# Designing a minibinder against bacterial orotate phosphoribosyltransferase

This site on bacterial orotate phosphoribosyltransferase poses a problem of mixed chemistry. Leucines, prolines and a phenylalanine offer nonpolar surface, but charged side chains lie among and around them. A binder has to cover the greasy parts without burying a charge unpartnered.

Target sequence: MTDRERLFEILYTKSFMYREVPPFKLVSGRESFYYFDCKATTLDPEGCTLTGKLMFQAVKDLGCQACGGLTLGADPIALAASLEAFRNGAIIKPLIVRKEPKKHGTQKWIEGVLEGVKDVVVIDDVITTGGSTITAIERMRESGLNVIRAAVVVDREEGGREAIEATGVQVIALFSRADFDKRRKA

The starting binder had 64 residues, with an N-terminal loop and two helices: MEGAFSEEQRKEYEKSFEALLKRIAKELANAKTKEEREKAYKKALKWLEKILQNVLRDYERARQ

A model of the two together, with the target as the first chain:
């Protein structure tokens, strides 16, 4: 079983549900047959390690010096990817994008070591509308960083990829809703 | 998802991830050989796993 296959099984088992009757009620008030809670996987030690391995493989040849995203969902992923980069003799620094600006200091939005950092990858666990990813892109750009790619664990295929790409940042998704549908129907 | 945590919990976890972020920068700068890198990796991964266990425990309680 490959790392990708193992991570998918953890996601499918711990982070995914499908239910038509009754559908899930989302925090927005909308209904959906699909439920994703990627934190159940990314906060699990095995899931976190595997996510870091796959994220590193997805971004290692892009030329980024750092990766991160909007706290808290992105934080374990960025840290695990940075550790995997290190294990492989590469340097990809982890970053954390804050939800509230700092009151003091030179960095309003970004926690992390920015020396030598120009090109970055924005990280997210799941994209629905793309809003949290776009917020992170805006804050990274405000901080003088060039966002060269977005890398996400799950694309729900609900318009979020298109919204993110409209900012000029292309998306790599490790998995999509279609992958889970395929597995569910098999 | 972050909505499941209180403001105090969220700030606590942000501090924990920030502390690990700074520790990774230090440890990685000092590891020169393949063996030193593997040792530093395993140490940092154990620290990450400890943070994750604490965050996951509180996340599961908040969802009950």
């Amino acid at each position: 079983m490959t790392d990708r296959e193992r991570l998918f099984e953890i996601l499918y088992t711990k982070s995914f549900m499908y239910r038509e009757v009754p559908p899930f009620k989302l925090v927005s008030g909308r209904e959906s047959f699909y439920y994703f809670d990627c934190k159940a996987t990314t906060l699990d030690p095995e899931g976190c390690t595997l996510t870091g391995k796959l994220m590193f493989q997805a971004v290692k040849d892009l030329g980024c010096q750092a990766c991160g995203g909007l706290t808290l969902g992105a934080d374990p992923i960025a840290l695990a990817a940075s550790l995997e980069a290190f294990r492989n003799g590469a340097i990809i620094k982890p970053l954390i994008v804050r939800k509230e600006p700092k009151k003091h200091g030179t960095q309003k939005w970004i926690e992390g070591v920015l020396e030598g950092v120009k090109d970055v990858v924005v990280i997210d666990d799941v994209i629905t509308t793309g809003g949290s990813t776009i917020t992170a892109i805006e804050r990274m750009r405000e901080s003088g960083l060039n966002v060269i790619r977005a890398a996400v664990v799950v694309d729900r295929e609900e318009g979020g990829r298109e919204a993110i790409e409209a900012t000029g940042v292309q998306v790599i998704a490790l998995f999509s809703r279609a992958d889970f549908d395929k597995r569910r129907k098999a | 998802m972050e909505g499941a945590f209180s403001e105090e919990q969220r700030k606590e976890y942000e501090k924990s991830f920030e502390a690990l972020l700074k520790r990774i920068a230090k440890e990685l700068a000092n590891a020169k050989t393949k063996e030193e890198r593997e040792k530093a990796y395993k140490k940092a991964l154990k620290w990450l796993e400890k943070i994750l266990q604490n965050v996951l425990r509180d996340y599961e309680r908040a969802r009950q």

All structures and binding outcomes here came from computation, not measurement. Each mutant was compared with the parent, meaning the best design up to that point.

## 1. L45I/E49P

Against the target, the L45I/E49P mutant was predicted to perform far worse than the parent. In the binder's second helix, Leu45 had only grazed target Thr49 and Leu83, while Glu49 had rested on target Pro45. The mutant could not be placed reliably. Proline lacks the backbone NH that a helix needs, so I suspect E49P, although neither edit was tested alone.

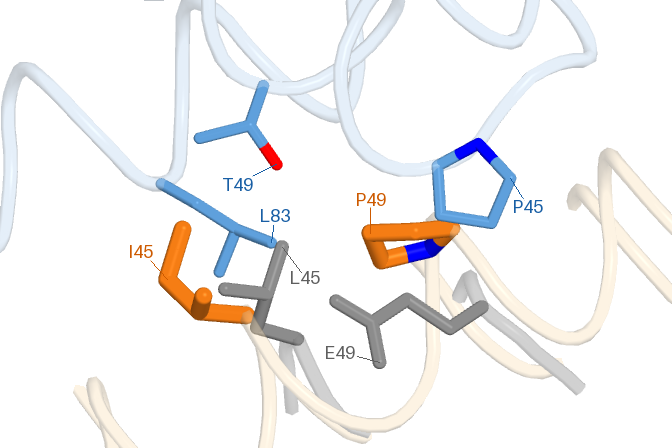
L45I/E49P overlaid on the parent's pose near target Pro45, Thr49 and Leu83, with old side chains gray, new ones orange and target residues blue. Throughout, dashed lines are the polar contacts of just the one model drawn; the text follows the consensus of the predictions, so the two can differ.

## 2. M1W

With M1W, the binder was predicted to grip the target better. Met1, in the binder's loop, had leaned on target Lys39. Trp1 kept that contact and also reached target Leu43, Leu72 and Gly73, so its broad ring plausibly covered more nonpolar surface. Elsewhere, binder Arg63 lost its salt bridge to target Asp37, but binder Glu7 escaped a like-charge approach to target Glu100. This mutant became the parent.

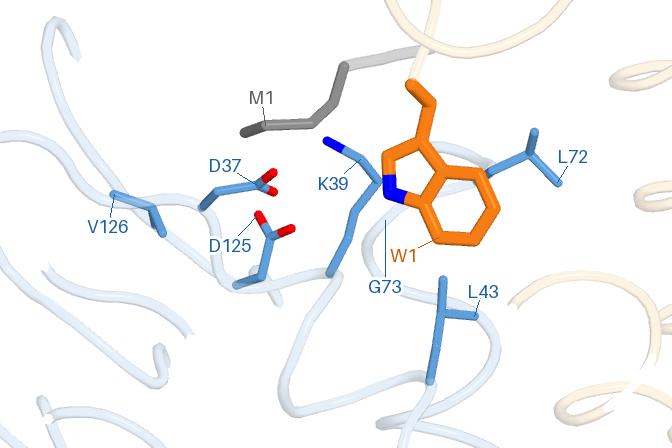
M1W with target Lys39, Leu43, Leu72 and Gly73.

## 3. F5Y/A44Q

Here's my read on F5Y/A44Q: probably a large loss in predicted affinity. Binder loop residue Phe5 had lain against target Lys39, whereas Tyr5 only brushed target Leu43. In the second helix, Gln44 met target Leu83 as Ala44 had, but binder Tyr41 lost target Phe86 and binder Tyr59 lost target Ala40 and Leu43. Either the added hydroxyl or the bulkier glutamine may have unsettled the fit.

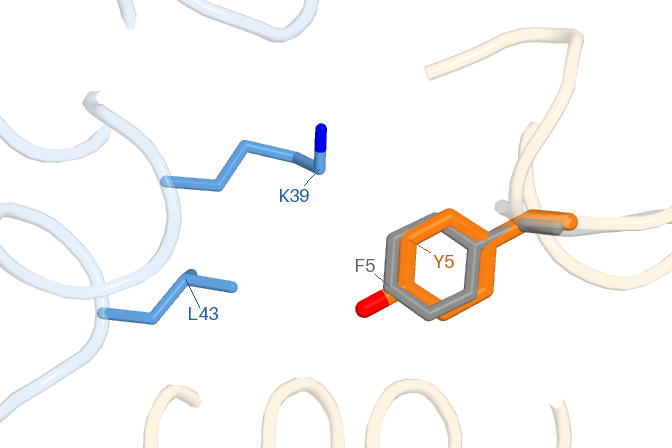
F5Y with target Lys39 and Leu43.

## 4. W1I/Y41E

The W1I/Y41E mutant was predicted to perform far worse than the parent, and its position on the target was uncertain. It gave up the binder's Trp1 ring and also Tyr41, which had reached from the second helix to target Leu83, Phe86 and Arg87. Glutamate might in principle pair with that arginine, but would be a poor cover for the two hydrophobic residues. Either edit could have contributed.

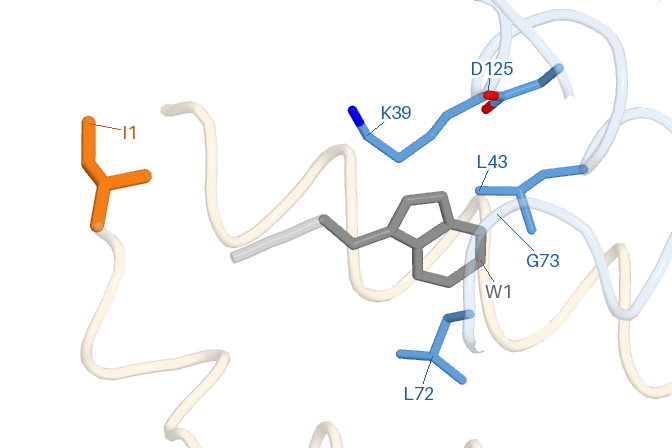
W1I overlaid on the parent's pose near target Lys39, Leu43, Leu72 and Gly73.

## 5. L20R/Y41M

With L20R/Y41M, the predicted grip was far weaker, and no dependable binding geometry emerged. Leu20, in the binder's first helix, had sat against target Leu79, an awkward neighbor for arginine's charge. Methionine kept binder position 41 nonpolar but removed its ring. Both Tyr41 replacements had now fared badly, hinting that the ring mattered, though each came with another edit.

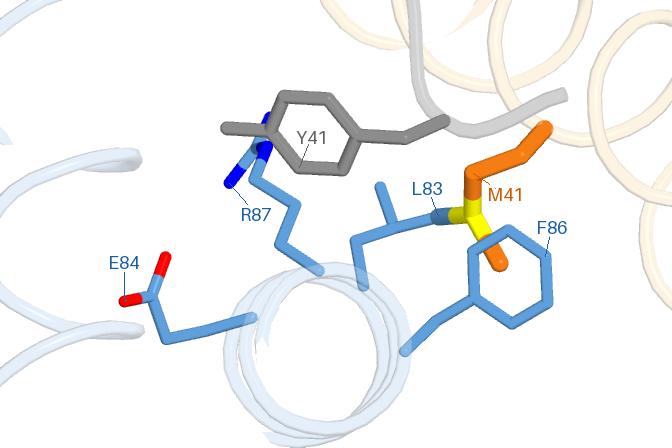
Y41M with target Leu83, Glu84, Phe86 and Arg87.

## 6. R10F

My read on R10F was a large drop in predicted affinity. Arg10, in the binder's first helix, had touched target Leu72, which looks like a reasonable partner for phenylalanine. Yet the mutant had no trustworthy pose, so there were no new contacts to explain the result. Binder Trp1 also touched that leucine, and the two rings may have competed for room.

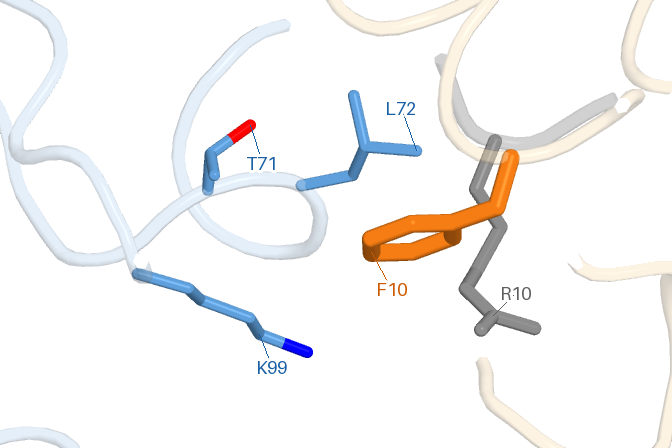
R10F with target Thr71, Leu72 and Lys99.

## 7. L56G

Against the target, L56G was predicted to perform on par with the parent. Leu56, late in the binder's second helix, had contacted target Leu43, which Gly56 scarcely reached. Binder Glu7 also returned to the vicinity of target Glu100. Since removing the whole side chain cost so little, this leucine was probably a peripheral contact. The parent was kept.

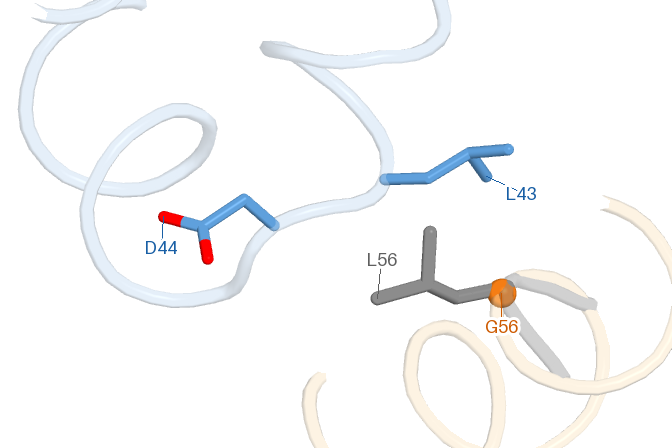
L56G with target Leu43 and Asp44.

## 8. R10K

With R10K, the binder was expected to grip the target about the same. Binder Lys10 lay against target Leu72 just as Arg10 had. Both offer a flexible hydrocarbon stalk with a positive tip, so the guanidinium group apparently added nothing special. The edit was not carried forward.

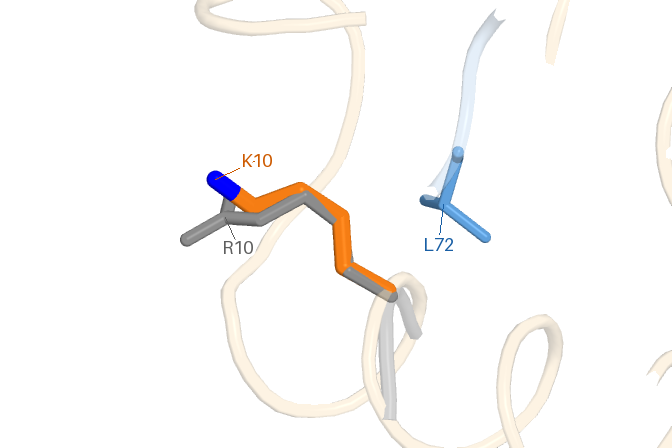
R10K with target Leu72.

## 9. W1E/R10F

My read on W1E/R10F was a gain in predicted affinity. Binder Glu1 gave up the tryptophan's contacts and only skimmed target Val27, Asp37 and Lys39. Binder Phe10 extended beyond target Leu72 to Thr71 and Lys99. The binder's loop also found new partners: Glu2 formed a salt bridge with target Lys39, and Phe5 settled on target Leu72.

R10F had fared very badly with Trp1 present, so its effect depended on position 1. Removing the tryptophan plausibly made room for Phe10 and let the loop rearrange. Both edits passed into the new parent.

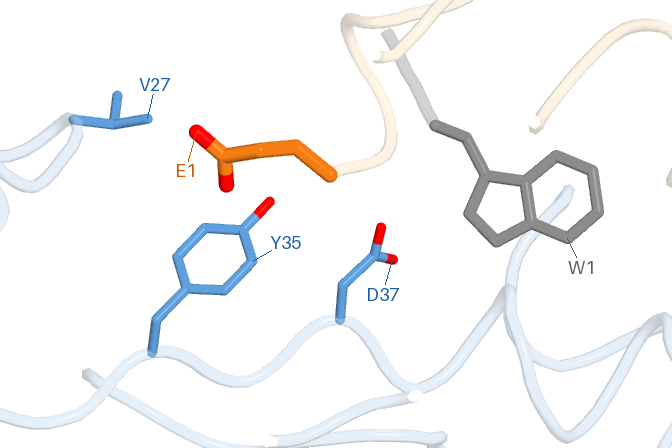
W1E with the old binder overlaid on the new pose, near target Val27, Tyr35 and Asp37.

## 10. F17I/L28P

The F17I/L28P mutant was predicted to perform far worse than the parent and could not be positioned with confidence. Both edits fell in the binder's first helix. Phe17 had spanned target Leu72, Asp75, Pro76 and Leu79, while Leu28 had met target Phe86. Isoleucine has less reach than the ring, and proline could have distorted the helix. Either might account for the loss.

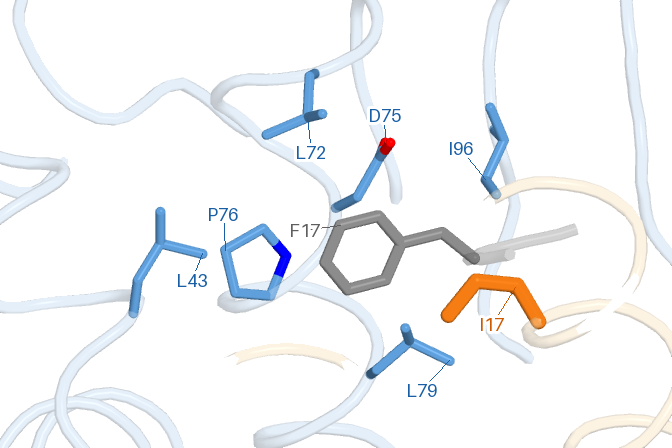
F17I with target Leu72, Asp75, Pro76 and Leu79.

## 11. E14A/E18D

With E14A/E18D, the modelled grip was far worse, and the pose was unresolved. In the binder's first helix, Glu14 had touched target Thr71. Binder Glu18 had formed a salt bridge with target Arg98 while lying close to the like-charged target Glu111. Aspartate keeps the charge but is shorter and less favorable in a helix, so it may have missed the arginine. Trimming Glu14 could also have mattered.

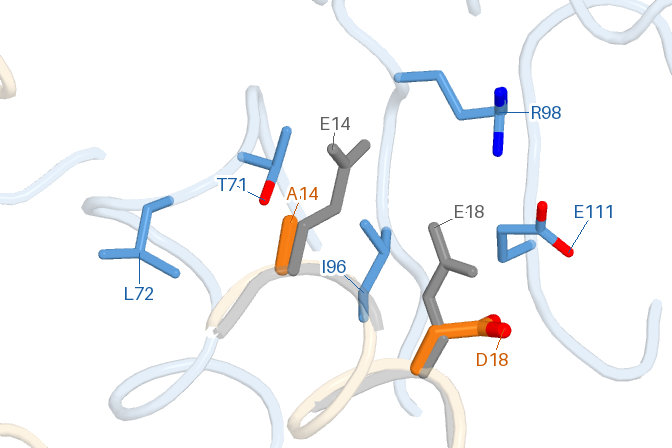
E14A/E18D with target Thr71, Arg98 and Glu111.

## 12. I24L/L52Q

I read I24L/L52Q as a steep fall in predicted affinity, with no credible placement on the target. Ile24, in the binder's first helix, had contacted target Leu83. Leu52, in the second, had nestled among target Leu43, Pro45 and Cys48. Putting a polar amide in that nonpolar patch seems the likelier problem, but the change of shape at position 24 cannot be excluded.

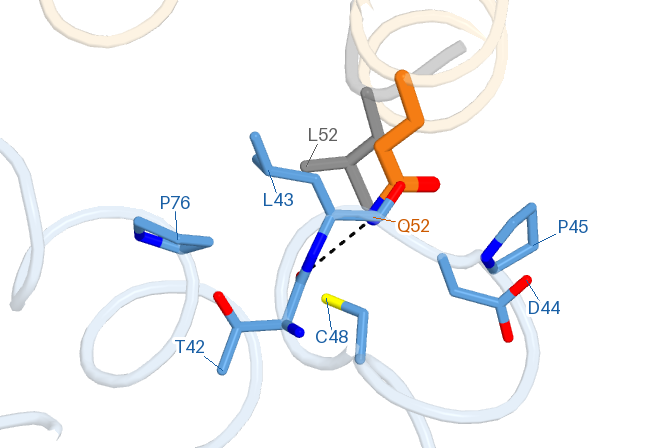
L52Q with target Leu43, Pro45 and Cys48.

## 13. Y13T/A25M

Against the target, Y13T/A25M was predicted to outperform the parent. Both positions lay in the binder's first helix. Thr13 kept the contact that Tyr13 had made with target Leu72. Ala25 had hardly reached target Val113, whereas Met25 lay across target Lys93, Pro94 and Val113. Binder Phe17 meanwhile lost target Leu72 and Leu79.

Methionine's longer nonpolar chain covering unused surface is an attractive explanation, but neither edit was isolated. The pair was carried forward.

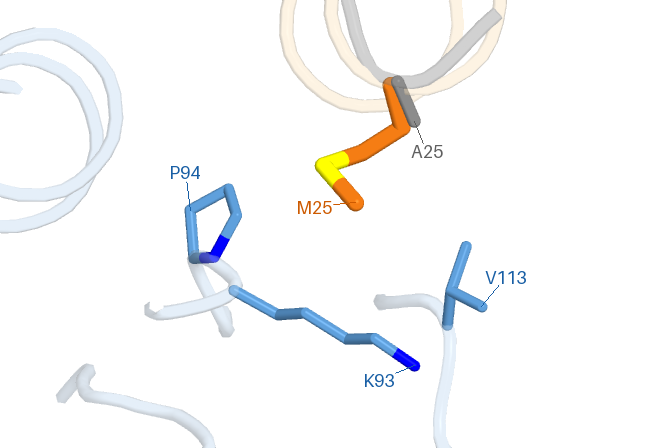
A25M with target Lys93, Pro94 and Val113.

## 14. E49Y/L52I

With E49Y/L52I, the predicted grip was about the same. In the binder's second helix, Tyr49 retained the contact with target Pro45 and added a hydrogen bond to target Thr49. Binder Ile52 met target Leu43, Pro45 and Cys48, as leucine had. Binder Leu48 and Gln53 gained contacts, but binder Leu56 lost target Asp44 and binder Tyr59 lost target Leu43. These changes may have canceled out, and the parent stayed.

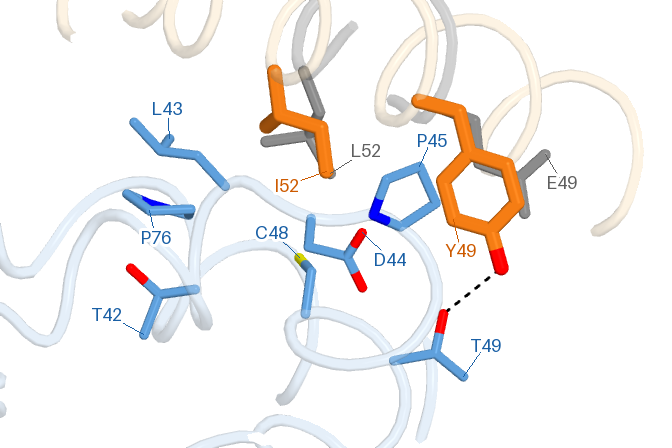
E49Y/L52I with target Leu43, Pro45, Cys48 and Thr49.

## 15. M25Y

My read on M25Y was a loss in predicted affinity. Binder Tyr25 kept methionine's partners, added target Gly112, and hydrogen bonded to the backbone of target Pro94 and Val113. Binder Phe17 even regained target Leu72 and Leu79. However, binder Glu18 lost its salt bridge to target Arg98, and binder Leu21 lost target Leu79 and Gly112. The rigid ring may have improved its own surroundings by shifting the first helix off more valuable contacts.

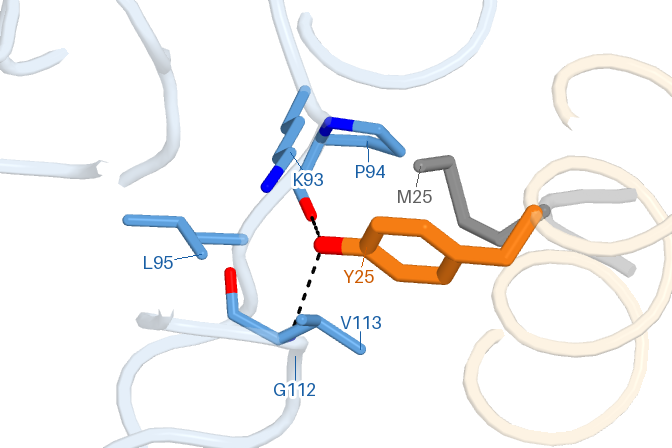
M25Y with target Lys93, Pro94, Gly112 and Val113.

## 16. A44S

The A44S mutant was predicted to perform on par with the parent. Ser44, in the binder's second helix, touched target Leu83 as alanine had. A small hydroxyl seemed to be tolerated without adding anything, so Ala44 stayed.

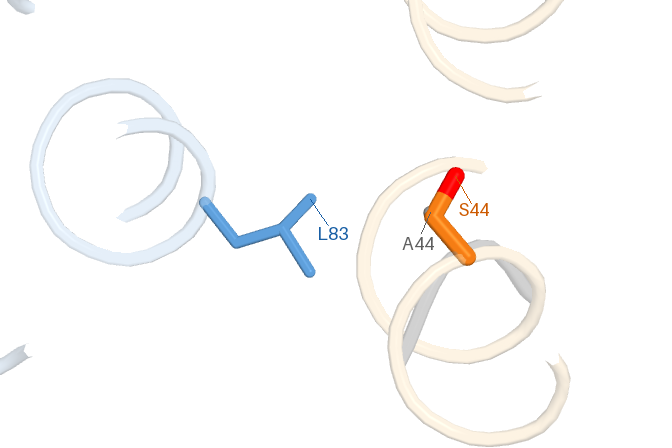
A44S with target Leu83.

## What this target wants from a binder

The best design was mutant 13, which differed from the start by M1E/R10F/Y13T/A25M. It had a confidently modelled interface and was predicted to bind far better than the starting binder.

Final sequence: EEGAFSEEQFKETEKSFEALLKRIMKELANAKTKEEREKAYKKALKWLEKILQNVLRDYERARQ

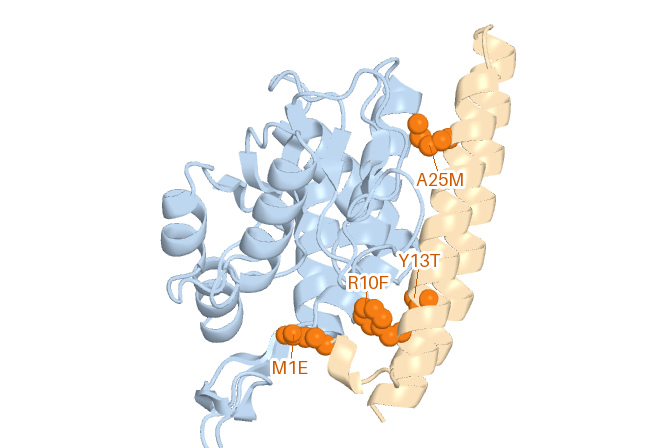
The final complex, with the target pale blue, the binder pale orange and side chains that differ from the start as orange spheres.

The predictions favored a largely nonpolar face across both binder helices. In the first, Phe17 covered target Asp75 and Pro76, while Leu20 and Leu21 met target Leu79, with Leu21 also reaching the target's Pro94 to Ile96 strand. Binder Ile24, Leu28, Tyr41 and Leu48 shared the patch around target Leu83 and Phe86. Binder position 52 accepted leucine or isoleucine beside target Leu43, Pro45 and Cys48. Much of this evidence came from paired edits or contacts alone, so individual contributions remained uncertain.

Near target Leu72, the predictions favored an aromatic ring at binder position 1 or 10, but not both, with Glu1 and Phe10 in the best design. At binder position 25, flexible methionine was preferred to tyrosine. The polar contacts worth preserving appeared to be binder Glu18 with target Arg98, and binder Tyr59 and Arg63 with target Asp37, although the Arg63 bridge came and went. Binder position 44 suited alanine or serine, and position 56 tolerated glycine.

The predictions argued for avoiding prolines in the helices, charged or amide side chains on the hydrophobic face, and new hydrogen bonds bought at the expense of neighboring contacts.